Side-chain substitutions in a nanobody against a phosphoglycolate phosphatase

The surface this nanobody covers is made mostly of loops, with some helix and strand alongside, and it mixes charged, polar and aliphatic side chains. It belongs to phosphoglycolate phosphatase from Gemmataceae, and the sequence used may be just one domain of the protein.

Target: MPMSPVRAVFFDLGNTLVVSADRSWVPGAKAALADLRSRNLRLGVISNTGGRTREQLNPLLPADFDWAVFAPSLVILSGEVGYEKPSPEIFRRATDSSGVPAGECLFCTEDLIDTLVAQRVGMAAARVQPPPHADIGELVAALAAAGVLPQARPPEGTCPSGRA

Starting nanobody: QVQLQESGGGLVQAGGSLRLSCAASGSTSSINSMGWYRQAPGKQRELVAHSFRGGSTKYADSVKGRFTISRDNAKNTVYLQMNSLKPEDTAVYYCNAQVGRGSDFGPDYWGQGTQVTVSS

All structures here are models, and every effect on binding comes from a calculated interface score rather than an experiment. Numbering runs sequentially along each chain, not by an antibody scheme. Target residues are always labelled as such, and the rest belong to the nanobody. Each mutant is built on and compared with the template, meaning the best design so far.

We begin with N32L in CDR1. The starting design cannot be placed on the target with confidence, so N32 has no contacts to describe. Predicted affinity rises sharply, and this mutant becomes the template. L32 rests against target S20 and A21. Leucine can cover these small residues without burying an amide that needs hydrogen-bond partners, which may help the nanobody settle into a defined position.

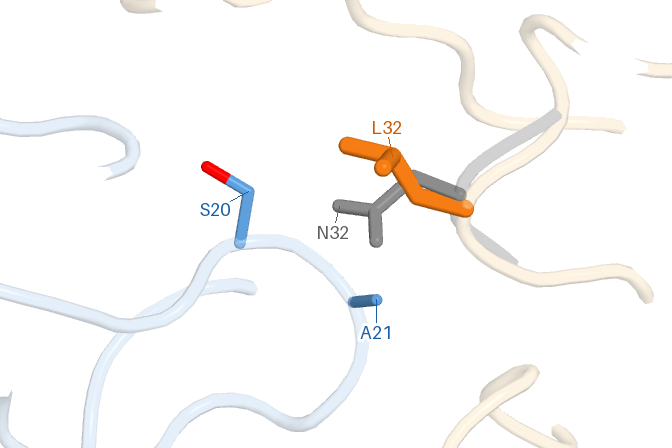
N32L beside target S20 and A21, with the old binder laid onto the new pose; in the close-ups the old side chain is gray, the new one orange and target residues blue. Here and below, any dashes link polar atoms that lie close in one sampled model; a bond that most other predictions lack is treated as absent in the text.

G106H/D108Q alters two CDR3 residues that hold target R52, G106 through a backbone hydrogen bond and D108 through a salt bridge. It is a much poorer predicted binder and is dropped. H106 keeps the backbone bond, but neutral Q108 only grazes the arginine. Further away, L32 loses target A21 and S56 loses its hydrogen bonds to target D22. Removing the charge pair and crowding a glycine site could both contribute.

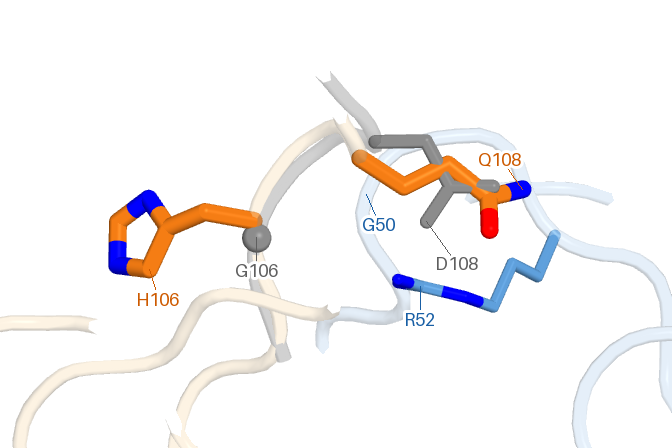
G106H/D108Q with target G50 and R52.

In S33V/F105W, the CDR1 serine has no consistent contact, while the CDR3 phenylalanine lies against target G14, T49, L57 and L60 and makes backbone hydrogen bonds with target N48 and G50. The calculation favors the pair, and both substitutions join the template. W105 keeps those interactions and also reaches target L13, V18 and L61, whereas V33 just brushes target L60. Q98 gains a hydrogen bond to target R52, and D104 gains a salt bridge to target K85 while coming close to target D12. Fuller occupation of a hydrophobic pocket is the likeliest explanation, though neither substitution is tested alone.

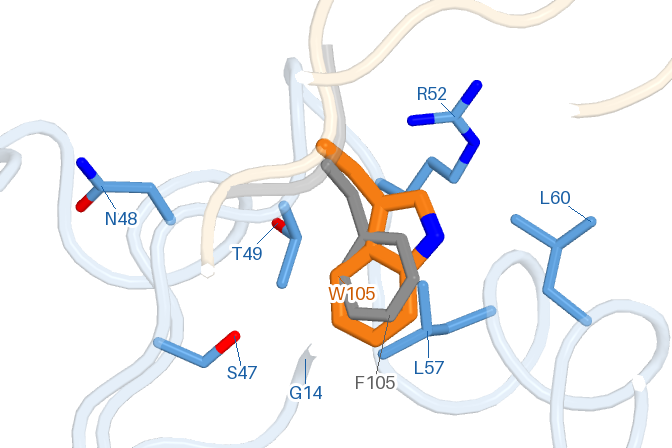
F105W among target G14, N48, T49, L57 and L60.

F52E replaces a CDR2 ring that sits against target A21, D22, R23 and L60. This is predicted to weaken binding greatly, so F52 stays. The mutant has no reliable pose. Although glutamate might seem a partner for target R23, it probably puts a charge near target D22 and the leucine while giving up a broad nonpolar face.

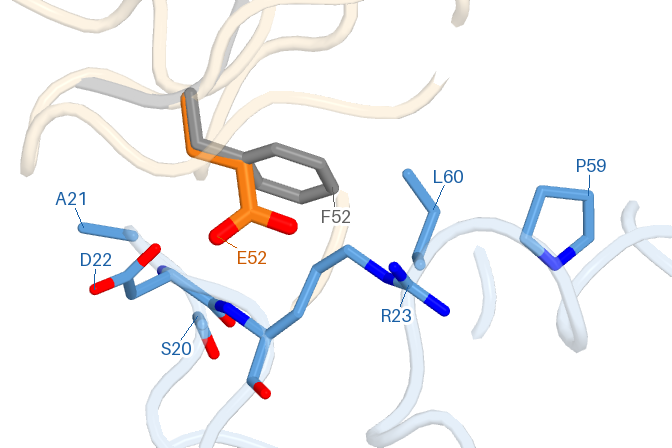
F52E laid onto the earlier design's pose, with target A21, D22, R23 and L60.

K58N/D108E changes a CDR2 lysine that lies near the similarly charged target R23, along with the aspartate paired with target R52. Predicted affinity is essentially unchanged, and the template is kept. N58 packs against target R23, but E108 hardly reaches target R52. Relief of one repulsion may be offset by loss of the salt bridge.

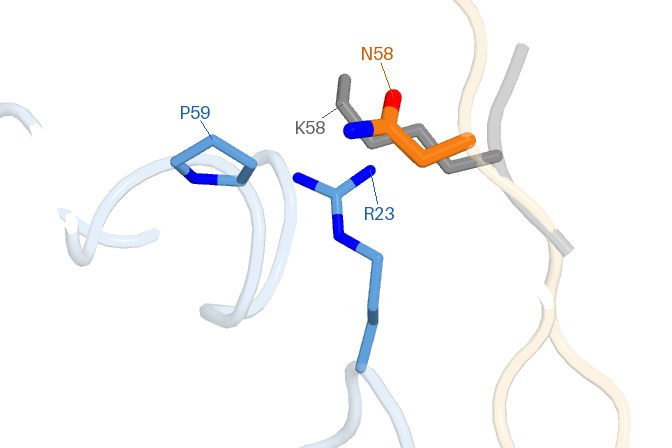
K58N with target R23 and P59.

T57E/W105L combines a CDR2 position with no stable target contact and the tryptophan in the pocket. The mutant is inferior by the score and is set aside. E57 finds no partner either. L105 retains the backbone bonds and touches target T49 and R52, and S103 now meets target G14, but the contacts from 105 to the pocket's leucines and valine are gone. Leucine is probably too small here, although a cost from T57E cannot be excluded.

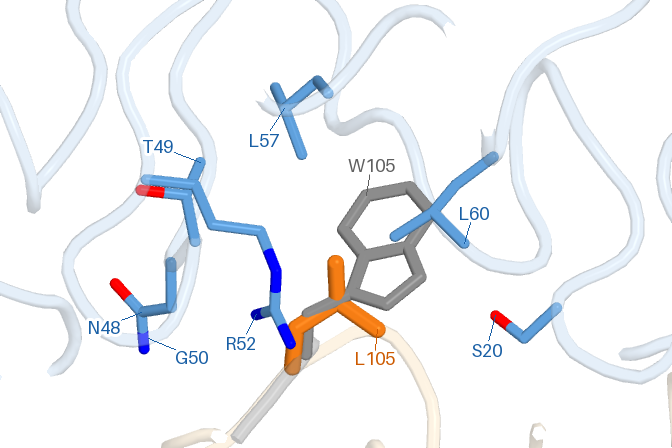
W105L with target N48, T49, G50, R52, L57 and L60.

Q98Y/D108E again involves target R52. In CDR3, Q98 hydrogen-bonds to it and leans on target L60, while D108 supplies the salt bridge. The calculation strongly disfavors this mutant, and neither substitution is kept. Y98 packs against both target residues without the hydrogen bond, E108 keeps the salt bridge this time, and W105 picks up target S20. The missing hydrogen bond may matter, but the contacts do not explain so large a drop.

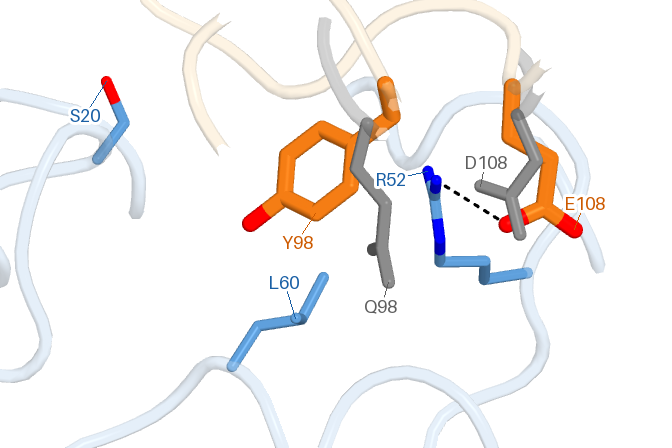
Q98Y/D108E with target S20, R52 and L60.

With V33D/S103D, aspartates replace a valine at the edge of target L60 and a CDR3 serine that packs against and hydrogen-bonds to target D12 and E110. Predicted affinity falls steeply, leaving the template as it is. No confident placement emerges. D103 would face acidic side chains and D33 would sit near a leucine, so either could be responsible.

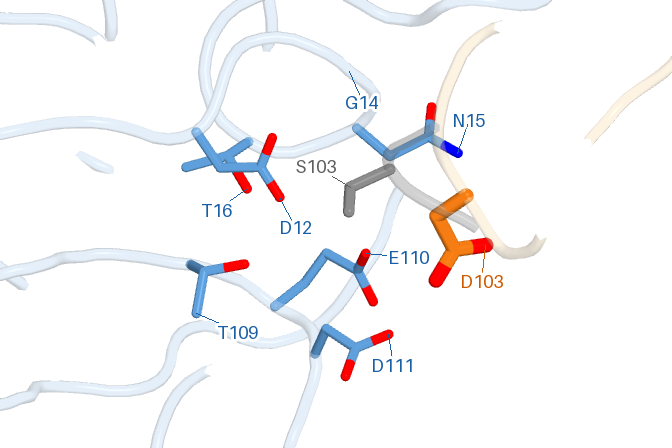
S103D with target D12, N15, E110 and D111.

Q98Y/G106E changes the glutamine that touches target R52 and L60, plus the glycine whose backbone bonds to that arginine. It is far inferior by the score and is discarded. Y98 again packs without its hydrogen bond, E106 keeps the backbone bond, and P107 comes against target G50. The new glutamate forms no salt bridge with the arginine, so it may add bulk and charge for no return.

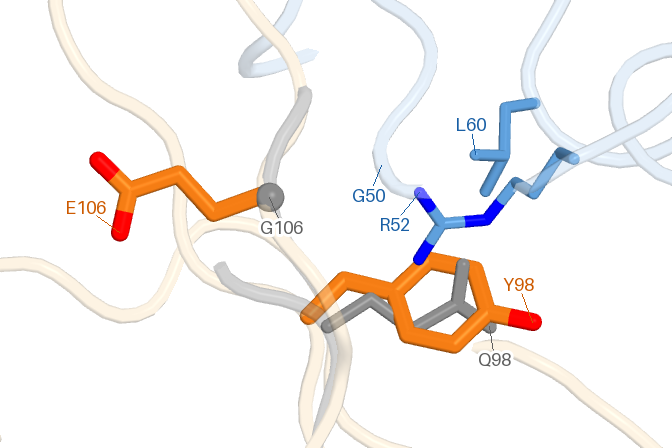
Q98Y/G106E with target G50, R52 and L60.

K58N/D104N removes two charges. K58 is close to target R23, while D104 in CDR3 packs against and hydrogen-bonds to target N48, pairs with target K85, and sits near the acidic target D12 and D114. The result is a better predicted binder, and both substitutions enter the template. N58 now hydrogen-bonds to target R23 as well as packing on it. N104 keeps the interactions with target N48 but gives up the salt bridge. Easing like-charge repulsion at both sites plausibly outweighs that loss, though the credit cannot be divided between them.

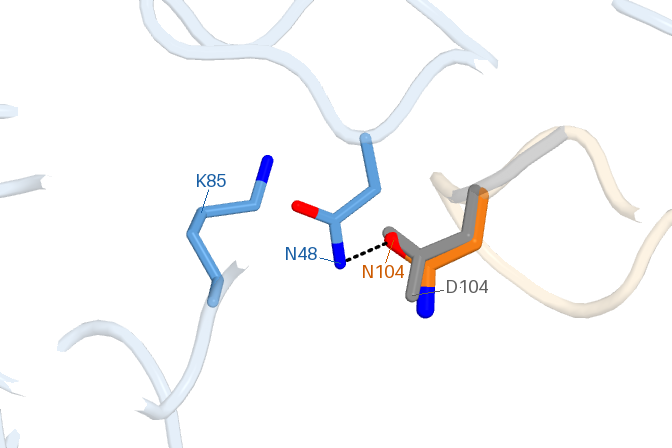
D104N with target N48 and K85.

T57D/G106T revisits the threonine without a steady partner and the glycine bonded to target R52. Binding is predicted to weaken substantially, and the template stands. D57 makes no lasting contact, T106 keeps the backbone bond, and P107 again meets target G50. S56 trades its hydrogen bonds to target D22 for one to that residue's backbone, and N58 loses its bond to target R23. A branched residue at 106 may distort CDR3, or the new acid may disturb its CDR2 neighbours.

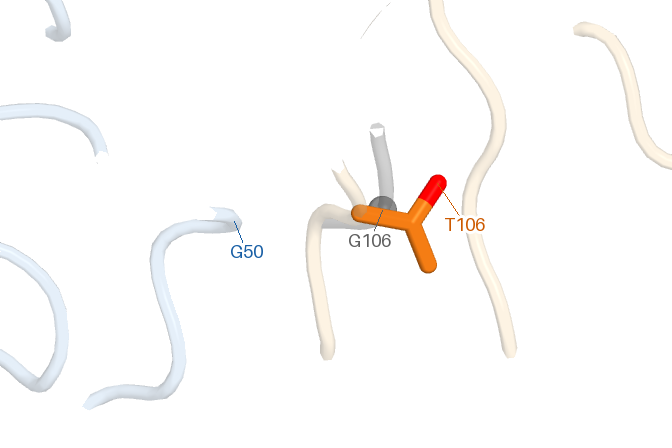
G106T beside target G50.

F52M puts a flexible nonpolar chain in place of the ring lying on target A21, D22, R23 and L60. Predicted affinity falls, so phenylalanine is retained. M52 touches the same residues. V33 gains packing on target L60 and H50 engages target P59, while N58 stops packing on target R23. The contacts give no clear reason for the decline, but a rigid, flat ring may fit this surface more closely.

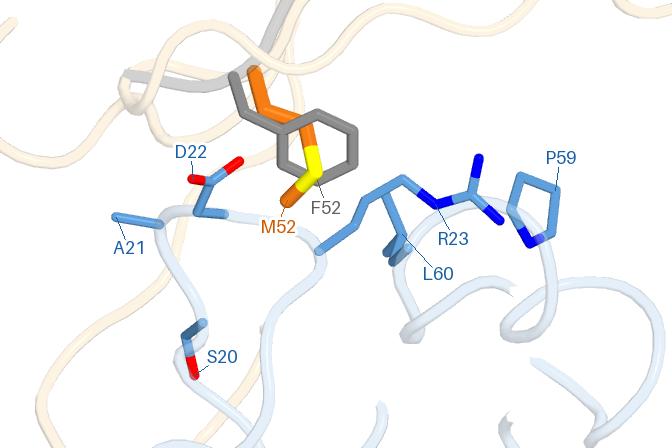
F52M with target A21, D22, R23 and L60.

Q98Y on its own tests the glutamine that bonds to target R52 and rests on target L60. This mutant is disfavored by the calculation and is not carried forward. Y98 once more packs against both without the hydrogen bond, which suggests that the polar link is worth more than extra bulk. The decline is milder than in either double mutant containing Q98Y, hinting that D108E and G106E add costs of their own, although those mutants use an earlier template.

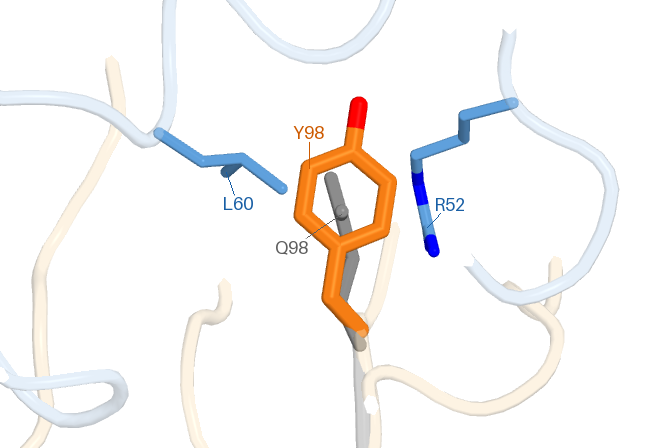
Q98Y with target R52 and L60.

F52Q/R53S changes the ring on the target A21 to R23 stretch and L60, together with its CDR2 neighbour, which packs on target A21 and shares a backbone hydrogen bond with it. The mutant is a far poorer predicted binder, and both original residues remain. Q52 bonds to the backbone of target S20 and packs only on target D22. S53 scarcely touches target A21, and L32 loses that residue too. Even with a new bond from S56 to the backbone of target R23, the polar contacts apparently cannot replace the lost packing.

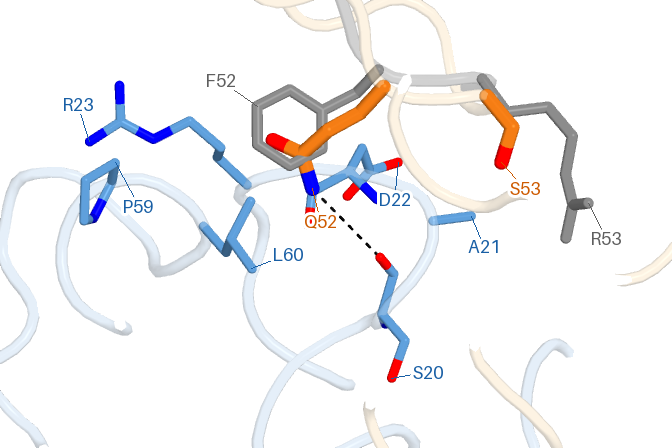
F52Q/R53S with target S20, A21, D22, R23 and L60.

F52I/G106S swaps the same ring, with its contacts to target A21, D22, R23 and L60, and the glycine bonded to target R52. Predicted affinity falls markedly, and the template is unchanged. S106 preserves the backbone bond, but I52 now lies on target R23 and P59. L32 moves from target S20 toward target R23 and L60, V33 meets target P59, and G54 and S56 lose backbone bonds to target A21 and D22. CDR1 and CDR2 seem to slide across the surface, which either substitution might cause.

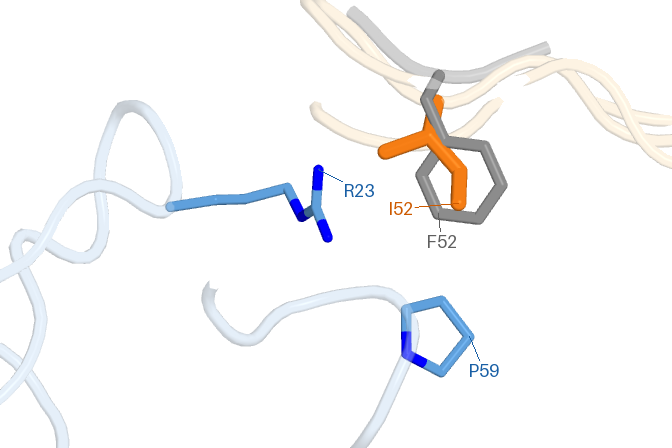
F52I with target R23 and P59, the old binder laid onto the new pose.

N104Y enlarges the asparagine that packs against and hydrogen-bonds to target N48. The score is about level with the template's, so N104 is kept. Y104 packs on target N48, K85 and D114, and hydrogen-bonds to target D114 and the backbone of target K85 instead of to target N48. The site evidently has room for a larger neutral residue, but additional contacts need not mean higher predicted affinity.

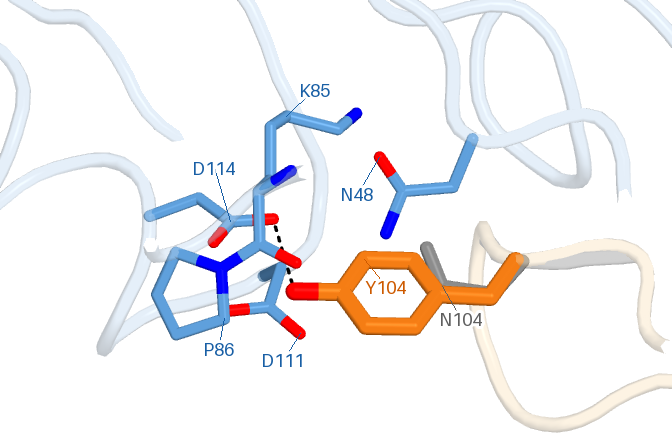
N104Y with target N48, K85 and D114.

The best design overall is N32L/S33V/K58N/D104N/F105W. It has a confidently modelled interface and is far superior to the starting nanobody by the score.

Final nanobody: QVQLQESGGGLVQAGGSLRLSCAASGSTSSILVMGWYRQAPGKQRELVAHSFRGGSTNYADSVKGRFTISRDNAKNTVYLQMNSLKPEDTAVYYCNAQVGRGSNWGPDYWGQGTQVTVSS

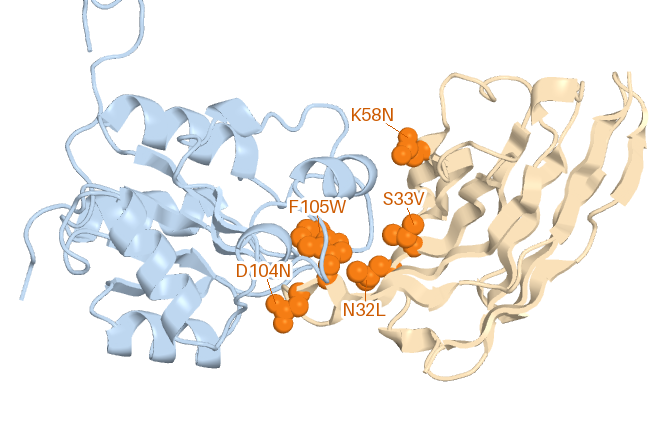
The whole final complex, with the target pale blue, the binder pale orange and side chains that differ from the start as orange spheres.

Against this target, the predictions favor nonpolar anchors surrounded by well-matched polar groups. Position 105 suits a large aromatic that fills the pocket lined by target L13, V18, L57, L60 and L61 while its backbone pairs with target N48 and G50. Leucine at 32 covers target S20 and A21. At 52, phenylalanine outranks every replacement tried, and beside it the backbones of R53 and G54 hold target A21 while S56 holds target D22.

Target R52 is best served by Q98, G106 and D108. Every mutant that adds a side chain at 106 is strongly disfavored, though each also carries another substitution. The calculation favors neutral polar residues at 58, facing target R23, and at 103 and 104, near target D12, E110 and D114, with room for tyrosine at 104. It argues against shrinking the aromatic anchors, trading the hydrogen bond at 98 for bulk, and placing a charge beside a like charge or on a hydrophobic patch.